# Mutating a minibinder against an archaeal lumazine synthase

The target is 6,7-dimethyl-8-ribityllumazine synthase from Archaea: MGMSSHTSNDNAATNTIRLGVVVAEFNGEITSSMLERACNHAKELNAEIRYICYVPGTFDMPLFVADLLSKDDVDAVVTLGAVIKGETMHDEIVALNASRLIADLALRYGKPVALGISGPGMNYEQAVDRINPVSTRAVSAAVNMVKRLRMLRSKGNGKGKGKGKGIDSNREDAGTIVIR

The starting design is a 72-residue minibinder: QENFPGDDAYSLFELAFKSNLAGDKERYKRAFKRGEEVYERDKKNGKEPSISEEDLKALQTFDNALKKLGEI

This is the structural model for those sequences.
């Protein structure tokens, strides 16, 4: 195997999913472990992490999420953060506003963003316990959503051939197309 | 002057972000600006503001993101 002599064309041909990661420095002992688990899980799913961006906290994520989503070499974004009870007086309102803005960014750019932010309202032991499930679920969600959106978007492209002849190959029965 | 709840930074910023969630962009802007004014007023007068400087910086970062992304 020619020592990765493959070109950028191979990346396009393999449909390798390329992730951007935004990770909060706040509660960095927790979030650095979340990042390690996210990287390992991305490898298990054959996804590439193309960018890792460190930001001070959850409120600092939206601009970096937007910039990552704007990149042609990023298919989805994963956010990693931990909000422990008693660390900020506005953590619930902050989390809701950030989550809403991030959801709007996913729609704006047409690419998934997965929320790997644990809390608010947890103690430190709960944060430790949630490192693996929160970070791996976020990576799995991002990867699965990219795959499902690619499948969904390919269904209309048959009409671009101008004929409208084919029945979609993913059709299960009764005319309903199911994306899983 | 406006009928804002409380005259402390925490309450004004809380109103701002609740207003943003409700889609009331004009009330968001007024409450956020007033929250900043009250924060500075309290510091100038030697009164401990009801939010930390770190919290204020985080809220201002989010406000800037909303502006740059065209949300307000």
């Amino acid at each position: 195997m020619g020592m990765s002599s493959h070109t950028s064309n191979d990346n396009a041909a393999t449909n390798t999913i390329r992730l951007g990661v935004v990770v909060a420095e706040f509660n960095g002992e927790i979030t650095s472990s979340m990042l390690e688990r996210a990287c390992n899980h991305a490898k298990e799913l054959n996804a590439e992490i193309r960018y890792i961006c460190y930001v001070p906290g959850t409120f600092d994520m939206p601009l970096f999420v937007a910039d990552l989503l704007s990149k042609d070499d990023v298919d989805a974004v994963v956010t990693l953060g931990a909000v422990i009870k008693g660390e900020t007086m506005h953590d619930e309102i902050v989390a809701l506003n950030a989550s809403r803005l991030i959801a709007d960014l996913a729609l704006r750019y047409g690419k998934p963003v997965a929320l790997g932010i644990s809390g608010p309202g947890m103690n430190y032991e709960q944060a430790v316990d949630r490192i693996n499930p929160v970070s791996t679920r976020a990576v799995s969600a991002a990867v699965n959503m990219v795959k499902r959106l690619r499948m969904l978007r390919s269904k209309g492209n048959g009409k671009g051939k101008g004929k409208g002849k084919g029945i979609d190959s993913n059709r299960e029965d009764a005319g309903t197309i199911v994306i899983r | 002057q406006e009928n804002f709840p409380g005259d402390d930074a925490y309450s004004l910023f809380e109103l701002a972000f609740k207003s943003n969630l409700a889609g009331d962009k004009e009330r968001y802007k007024r409450a956020f600006k007033r929250g900043e004014e009250v924060y500075e007023r309290d510091k100038k007068n030697g009164k401990e503001p009801s939010i930390s400087e770190e919290d204020l910086k985080a809220l201002q970062t989010f406000d800037n993101a909303l502006k740059k992304l065209g949300e307000i």

The target site is mostly helical. Phe59, Pro62, Leu63, Ile93, Ala98 and Leu101 provide nonpolar surface around the polar Asn97. A loop carrying Met89 and Asp91 borders the site, as do the charged Asp104 and Arg108. The binder lays its first helix against target Ile93 and Asn97, and its third against target Phe59, Leu63 and Leu101.

All structures and binding effects here are inferred by computation, not observed in experiments. The starting design serves as the initial running best.

## Aspartate in place of Glu14, serine in place of Leu69, tryptophan in place of Glu71

Swap in these mutations and the design ends up a weaker predicted binder. The variant has no reliable pose, so only the old contacts offer clues. Binder Glu14 touches target Ile93, binder Leu69 rests on target Leu63, Leu101 and Leu105, and binder Glu71 forms a salt bridge with target Arg108. Losing nonpolar bulk or the charge pair could each hurt.

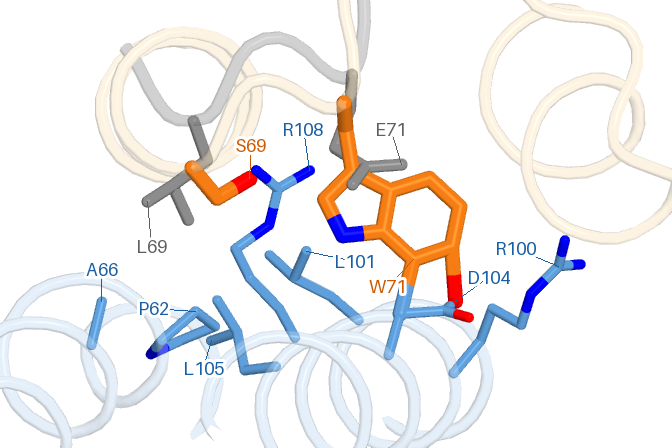
Tryptophan in place of Glu71 and serine in place of Leu69, with old side chains gray, new ones orange and target residues, including Leu101, Leu105 and Arg108, blue. Each close-up shows one of several predicted models, with close polar atoms joined by dashes; a bond that most other predictions lack is treated as absent in the text.

## Methionine in place of Glu14, histidine in place of Leu59, glycine in place of Phe62

This combination within the binding region is predicted to strongly disfavor binding, and its placement is uncertain. Binder Leu59 only grazes the target, whereas binder Phe62 nestles among target Phe59, Pro62, Asn97, Ala98 and Leu101. Glycine would empty that space and loosen the helix, making it a likely, though unproven, cause.

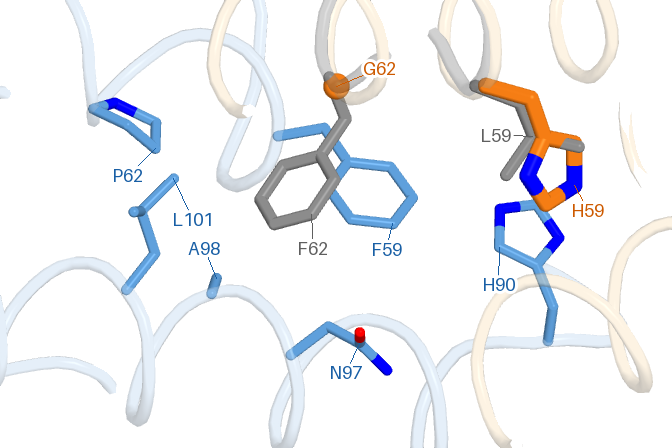
Glycine in place of Phe62 and histidine in place of Leu59, overlaid on the earlier pose near target Phe59, His90 and Leu101.

## Proline in place of Ala58

With proline in place of Ala58, predicted binding comes out stronger than for the running best. Both residues touch target Phe59 from the third helix, so the contacts do not explain the gain. Proline's ring may fit more snugly or restrain the backbone. This variant becomes the running best.

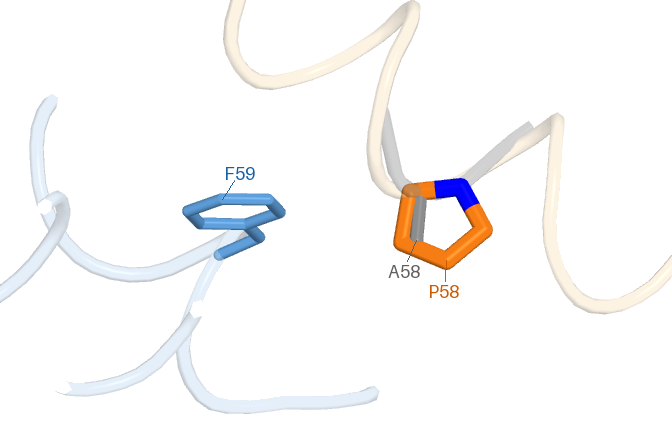
Proline in place of Ala58, beside target Phe59.

## Phenylalanine in place of Tyr10, serine in place of Thr61, tyrosine in place of Phe62

The computed effect of these mutations on binding, judged against the running best, is a reduction. Binder Phe10 preserves contact with target Met89 and His90. Binder Ser61 trades packing against target Asp60 for a hydrogen bond, and binder Tyr62 adds one to the backbone of target Asn97. New hydrogen bonds need not help, since polar groups must give up water to form them.

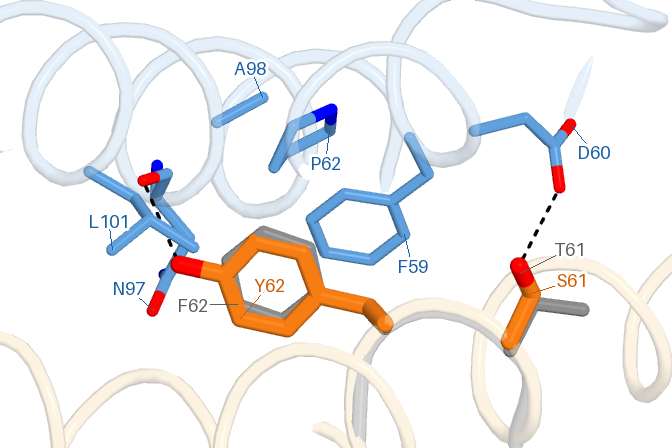
Tyrosine in place of Phe62 and serine in place of Thr61, with target Phe59, Asp60 and Asn97.

## Tryptophan in place of Phe62, leucine in place of Ala65, lysine in place of Glu71

Calculations indicate that these mutations strongly disfavor complex formation, leaving no dependable pose. The larger side chains at binder positions 62 and 65 may crowd target Phe59 and Leu63. Lysine also turns an attraction to target Arg108 into a potential repulsion. These effects cannot be separated here.

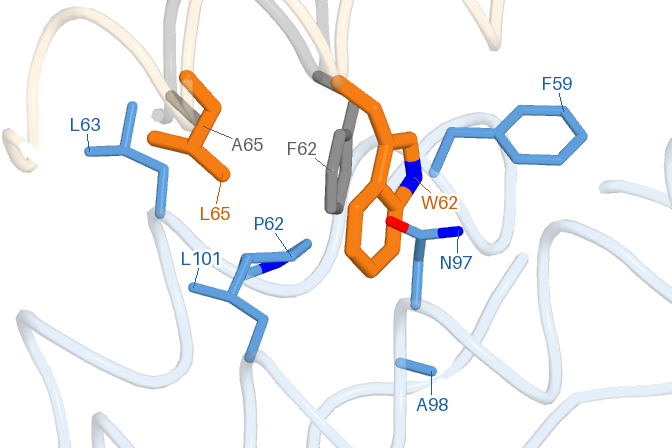
Tryptophan in place of Phe62 and leucine in place of Ala65, with target Phe59, Leu63 and Leu101.

## Glycine in place of Asn20

Swap in glycine here and the design ends up a far weaker predicted binder, with no clear placement. Binder Asn20 hydrogen-bonds to target Asn97 from the first helix. Glycine removes the amide and makes the backbone more flexible, and either change could explain the loss.

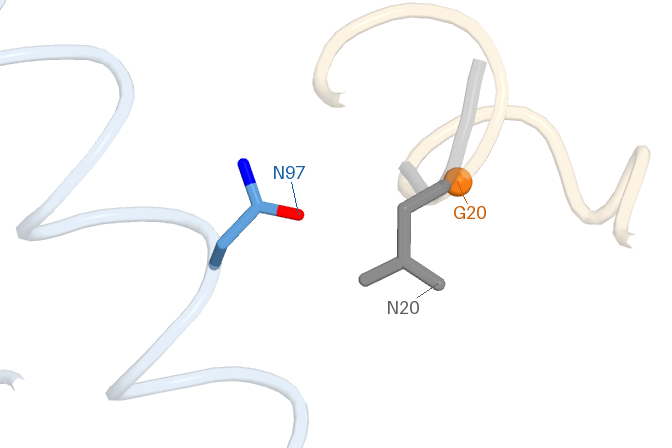
Glycine in place of Asn20, beside target Asn97.

## Leucine in place of Phe62

Leucine at this position has a neutral predicted influence on binding. Of the ring's target partners it retains only Ala98, but binder Leu21, Leu59 and Glu71 gain packing against target Ile93, Val94 and Asp104, respectively. These adjustments may compensate for the smaller side chain. The running best keeps Phe62.

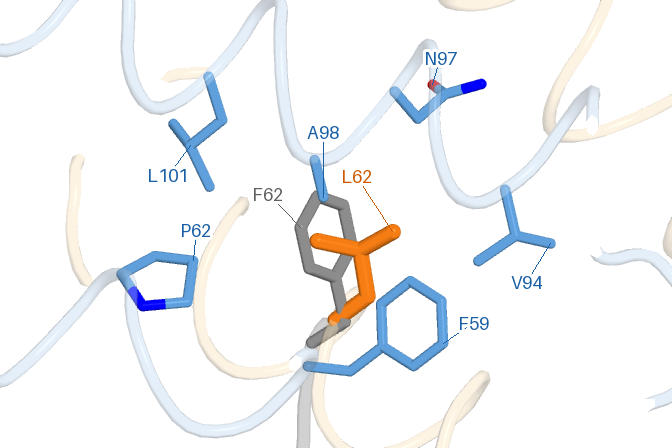
Leucine in place of Phe62, with target Phe59, Ala98 and Leu101.

## Valine in place of Pro58

With valine in place of Pro58, modelled binding comes out weaker than for the running best. Valine still touches target Phe59, but binder Thr61 loses its packing against target Asp60. Proline may therefore help position this stretch of helix, and it stays.

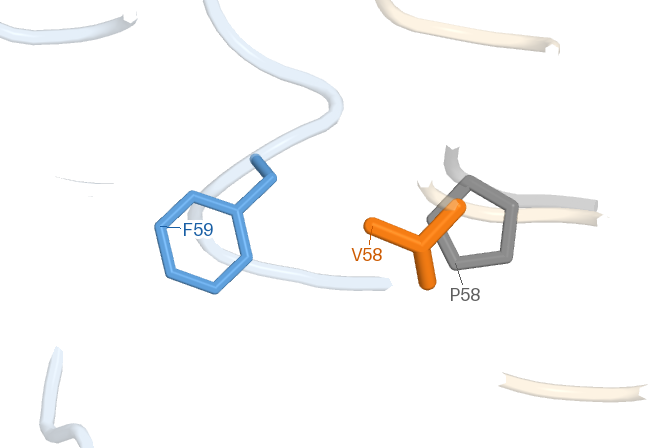
Valine in place of Pro58, beside target Phe59.

## Lysine in place of Phe62

The predicted effect of lysine on binding, judged against the running best, is a large reduction. No trustworthy pose emerges. The phenylalanine sits in largely nonpolar surroundings, where burying a charge without an acidic partner is probably costly.

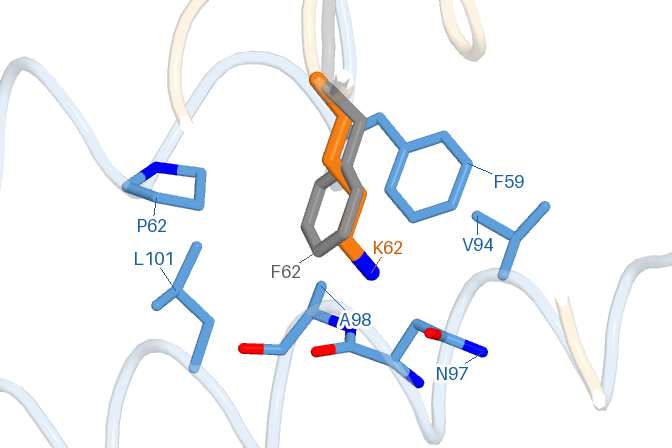
Lysine in place of Phe62, overlaid on the earlier pose near target Phe59, Ala98 and Leu101.

## Aspartate in place of Tyr10, tryptophan in place of Pro58, phenylalanine in place of Leu59

Calculations indicate that these mutations favor complex formation. Binder Trp58 keeps contact with target Phe59 and also reaches Thr88 and Val94. Binder Asp10 hydrogen-bonds to target His90 through its side chain, where tyrosine used its backbone. The binder's new Phe59 touches the target's Phe59, as leucine did.

Elsewhere, binder Leu21 gains target Ile93, while binder Phe62 loses target Ala98. Broader packing plausibly helps, though no single mutation can take the credit. All three enter the running best.

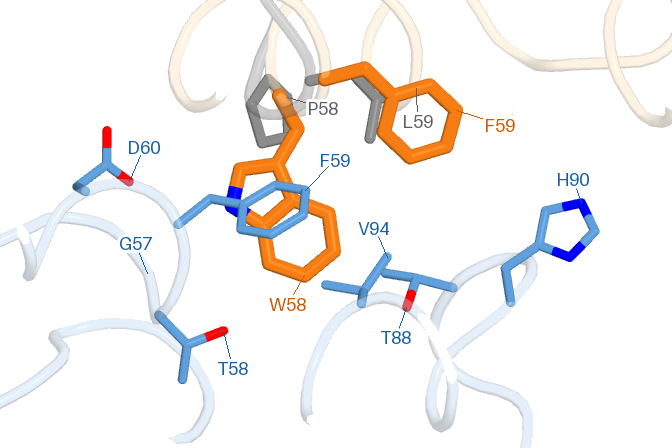
Tryptophan in place of Pro58 and phenylalanine in place of Leu59, with target Phe59, Thr88 and Val94.

## Valine in place of Leu21, glutamate in place of Asp55, tyrosine in place of Phe62

Swap in this set and the design ends up a far weaker predicted binder. The shorter binder Val21 gives up packing against target Ile93 and Arg100, while position 55 remains peripheral. Binder Tyr62 again bonds to the backbone of target Asn97, but binder Trp58 loses target Phe59 and Val94. The lost packing may outweigh the added bond.

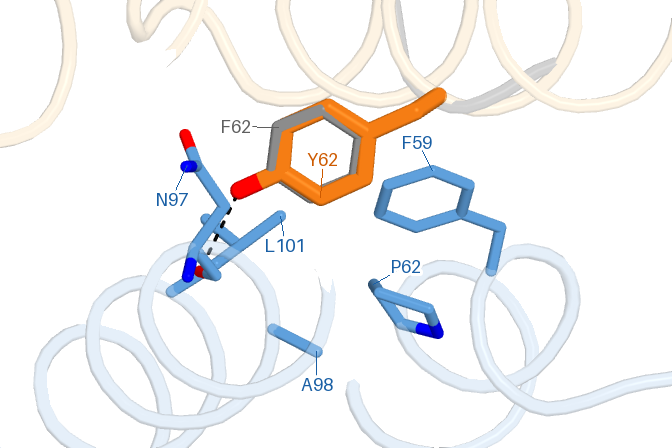
Tyrosine in place of Phe62, with target Phe59, Pro62 and Asn97.

## Lysine in place of Glu14, tyrosine in place of Phe17, isoleucine in place of Leu21

These mutations within the binder's first helix are predicted to strongly disfavor binding. In the running best, Glu14 touches target His90, while Phe17 and Leu21 cover target Ile93 and Asn97. An added hydroxyl or altered branching could spoil that fit, but without a credible pose the cause stays open.

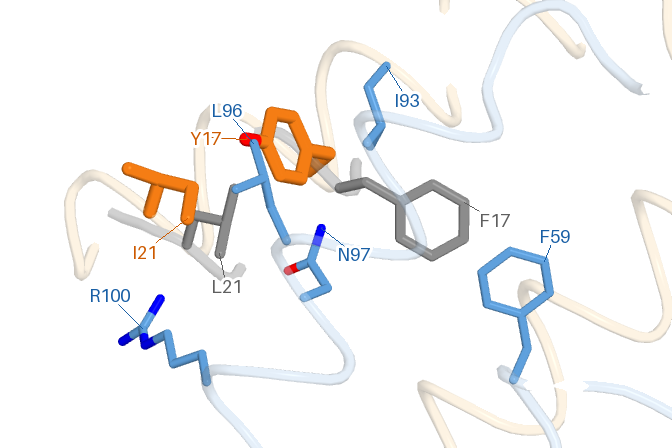
Tyrosine in place of Phe17 and isoleucine in place of Leu21, with target Ile93, Leu96 and Asn97.

## Isoleucine in place of Phe62

With isoleucine in place of Phe62, predicted binding comes out far weaker than for the running best, and the pose is unresolved. Isoleucine branches close to the backbone and, in this design, may be unable to replace the ring against target Phe59, Asn97 and Leu101.

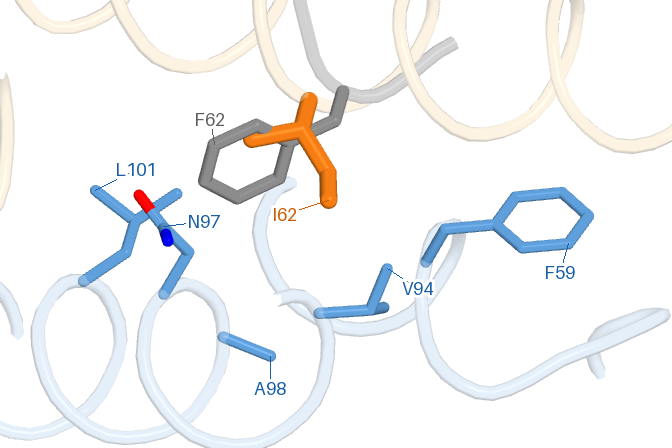
Isoleucine in place of Phe62, with target Phe59, Asn97 and Leu101.

## Arginine in place of Asp10, proline in place of Trp58, isoleucine in place of Phe62

The computed effect of this combination on binding, judged against the running best, is an improvement. Binder Arg10 exchanges contacts with target Met89 and His90 for a salt bridge to Asp91. Binder Pro58 and Ile62 both touch target Phe59, and Ile62 also meets target Ala98. Binder Phe17 shifts from target Phe59 to Val94, and binder Phe59 gains target Asp91, although binder Glu14 now lies near that like charge.

The isoleucine that hurt alone is thus accommodated, perhaps because removing the bulky tryptophan lets the helices settle differently, or because the salt bridge compensates. All three mutations are carried forward.

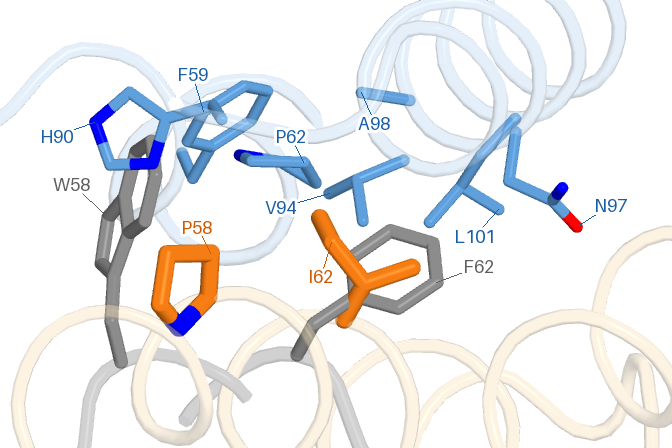
Isoleucine in place of Phe62 and proline in place of Trp58, with target Phe59, Val94 and Ala98.

## Histidine in place of Arg10

Calculations indicate that histidine here is about neutral toward complex formation. A hydrogen bond to target Asp91 replaces the salt bridge, suggesting that a polar partner serves about as well as a full charge. The running best keeps Arg10.

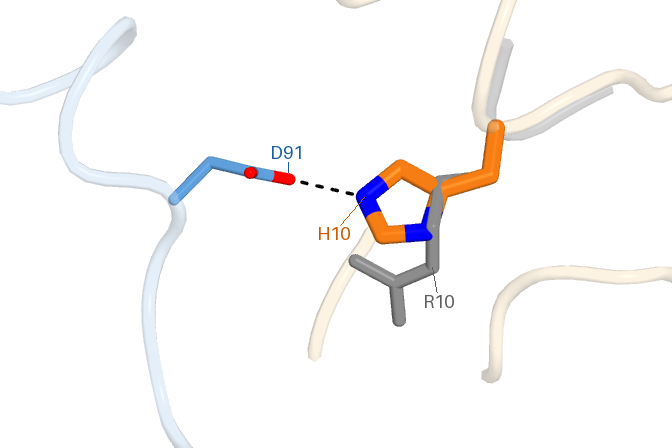
Histidine in place of Arg10, beside target Asp91.

## The resulting design and what the target wants

The best design overall is: QENFPGDDARSLFELAFKSNLAGDKERYKRAFKRGEEVYERDKKNGKEPSISEEDLKPFQTIDNALKKLGEI

It carries arginine in place of Tyr10, proline in place of Ala58, phenylalanine in place of Leu59 and isoleucine in place of Phe62. Its predicted binding is far better than that of the starting design, and its interface is modelled with confidence.

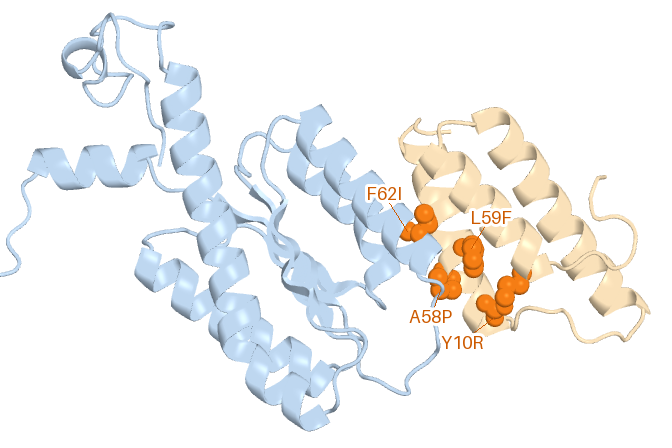
The final complex, with the target pale blue, the binder pale orange and side chains that differ from the start as orange spheres.

The predictions favor a fitted nonpolar face with a few polar anchors. On the binder's first helix, Phe17 and Leu21 cover the region around target Ile93, Asn20 bonds to target Asn97, and arginine or histidine at position 10 engages target Asp91. On the third, Pro58 and Ile62 meet target Phe59, binder Phe59 covers target Ile93 and Val94, and Leu69 rests on the target's leucines. Just beyond, binder Glu71 pairs with target Arg108. Support for binder positions 17, 21, 59, 69 and 71 comes only from contacts and combined mutations.

At binder position 58, the predictions favor proline over alanine or valine, with tryptophan workable in combination. At position 62 they favor a nonpolar side chain matched to its neighbors: phenylalanine, leucine or, in a suitable setting, isoleucine. They disfavor glycine at 20 and lysine at 62, as well as every tested combination with glycine, tyrosine or tryptophan at 62.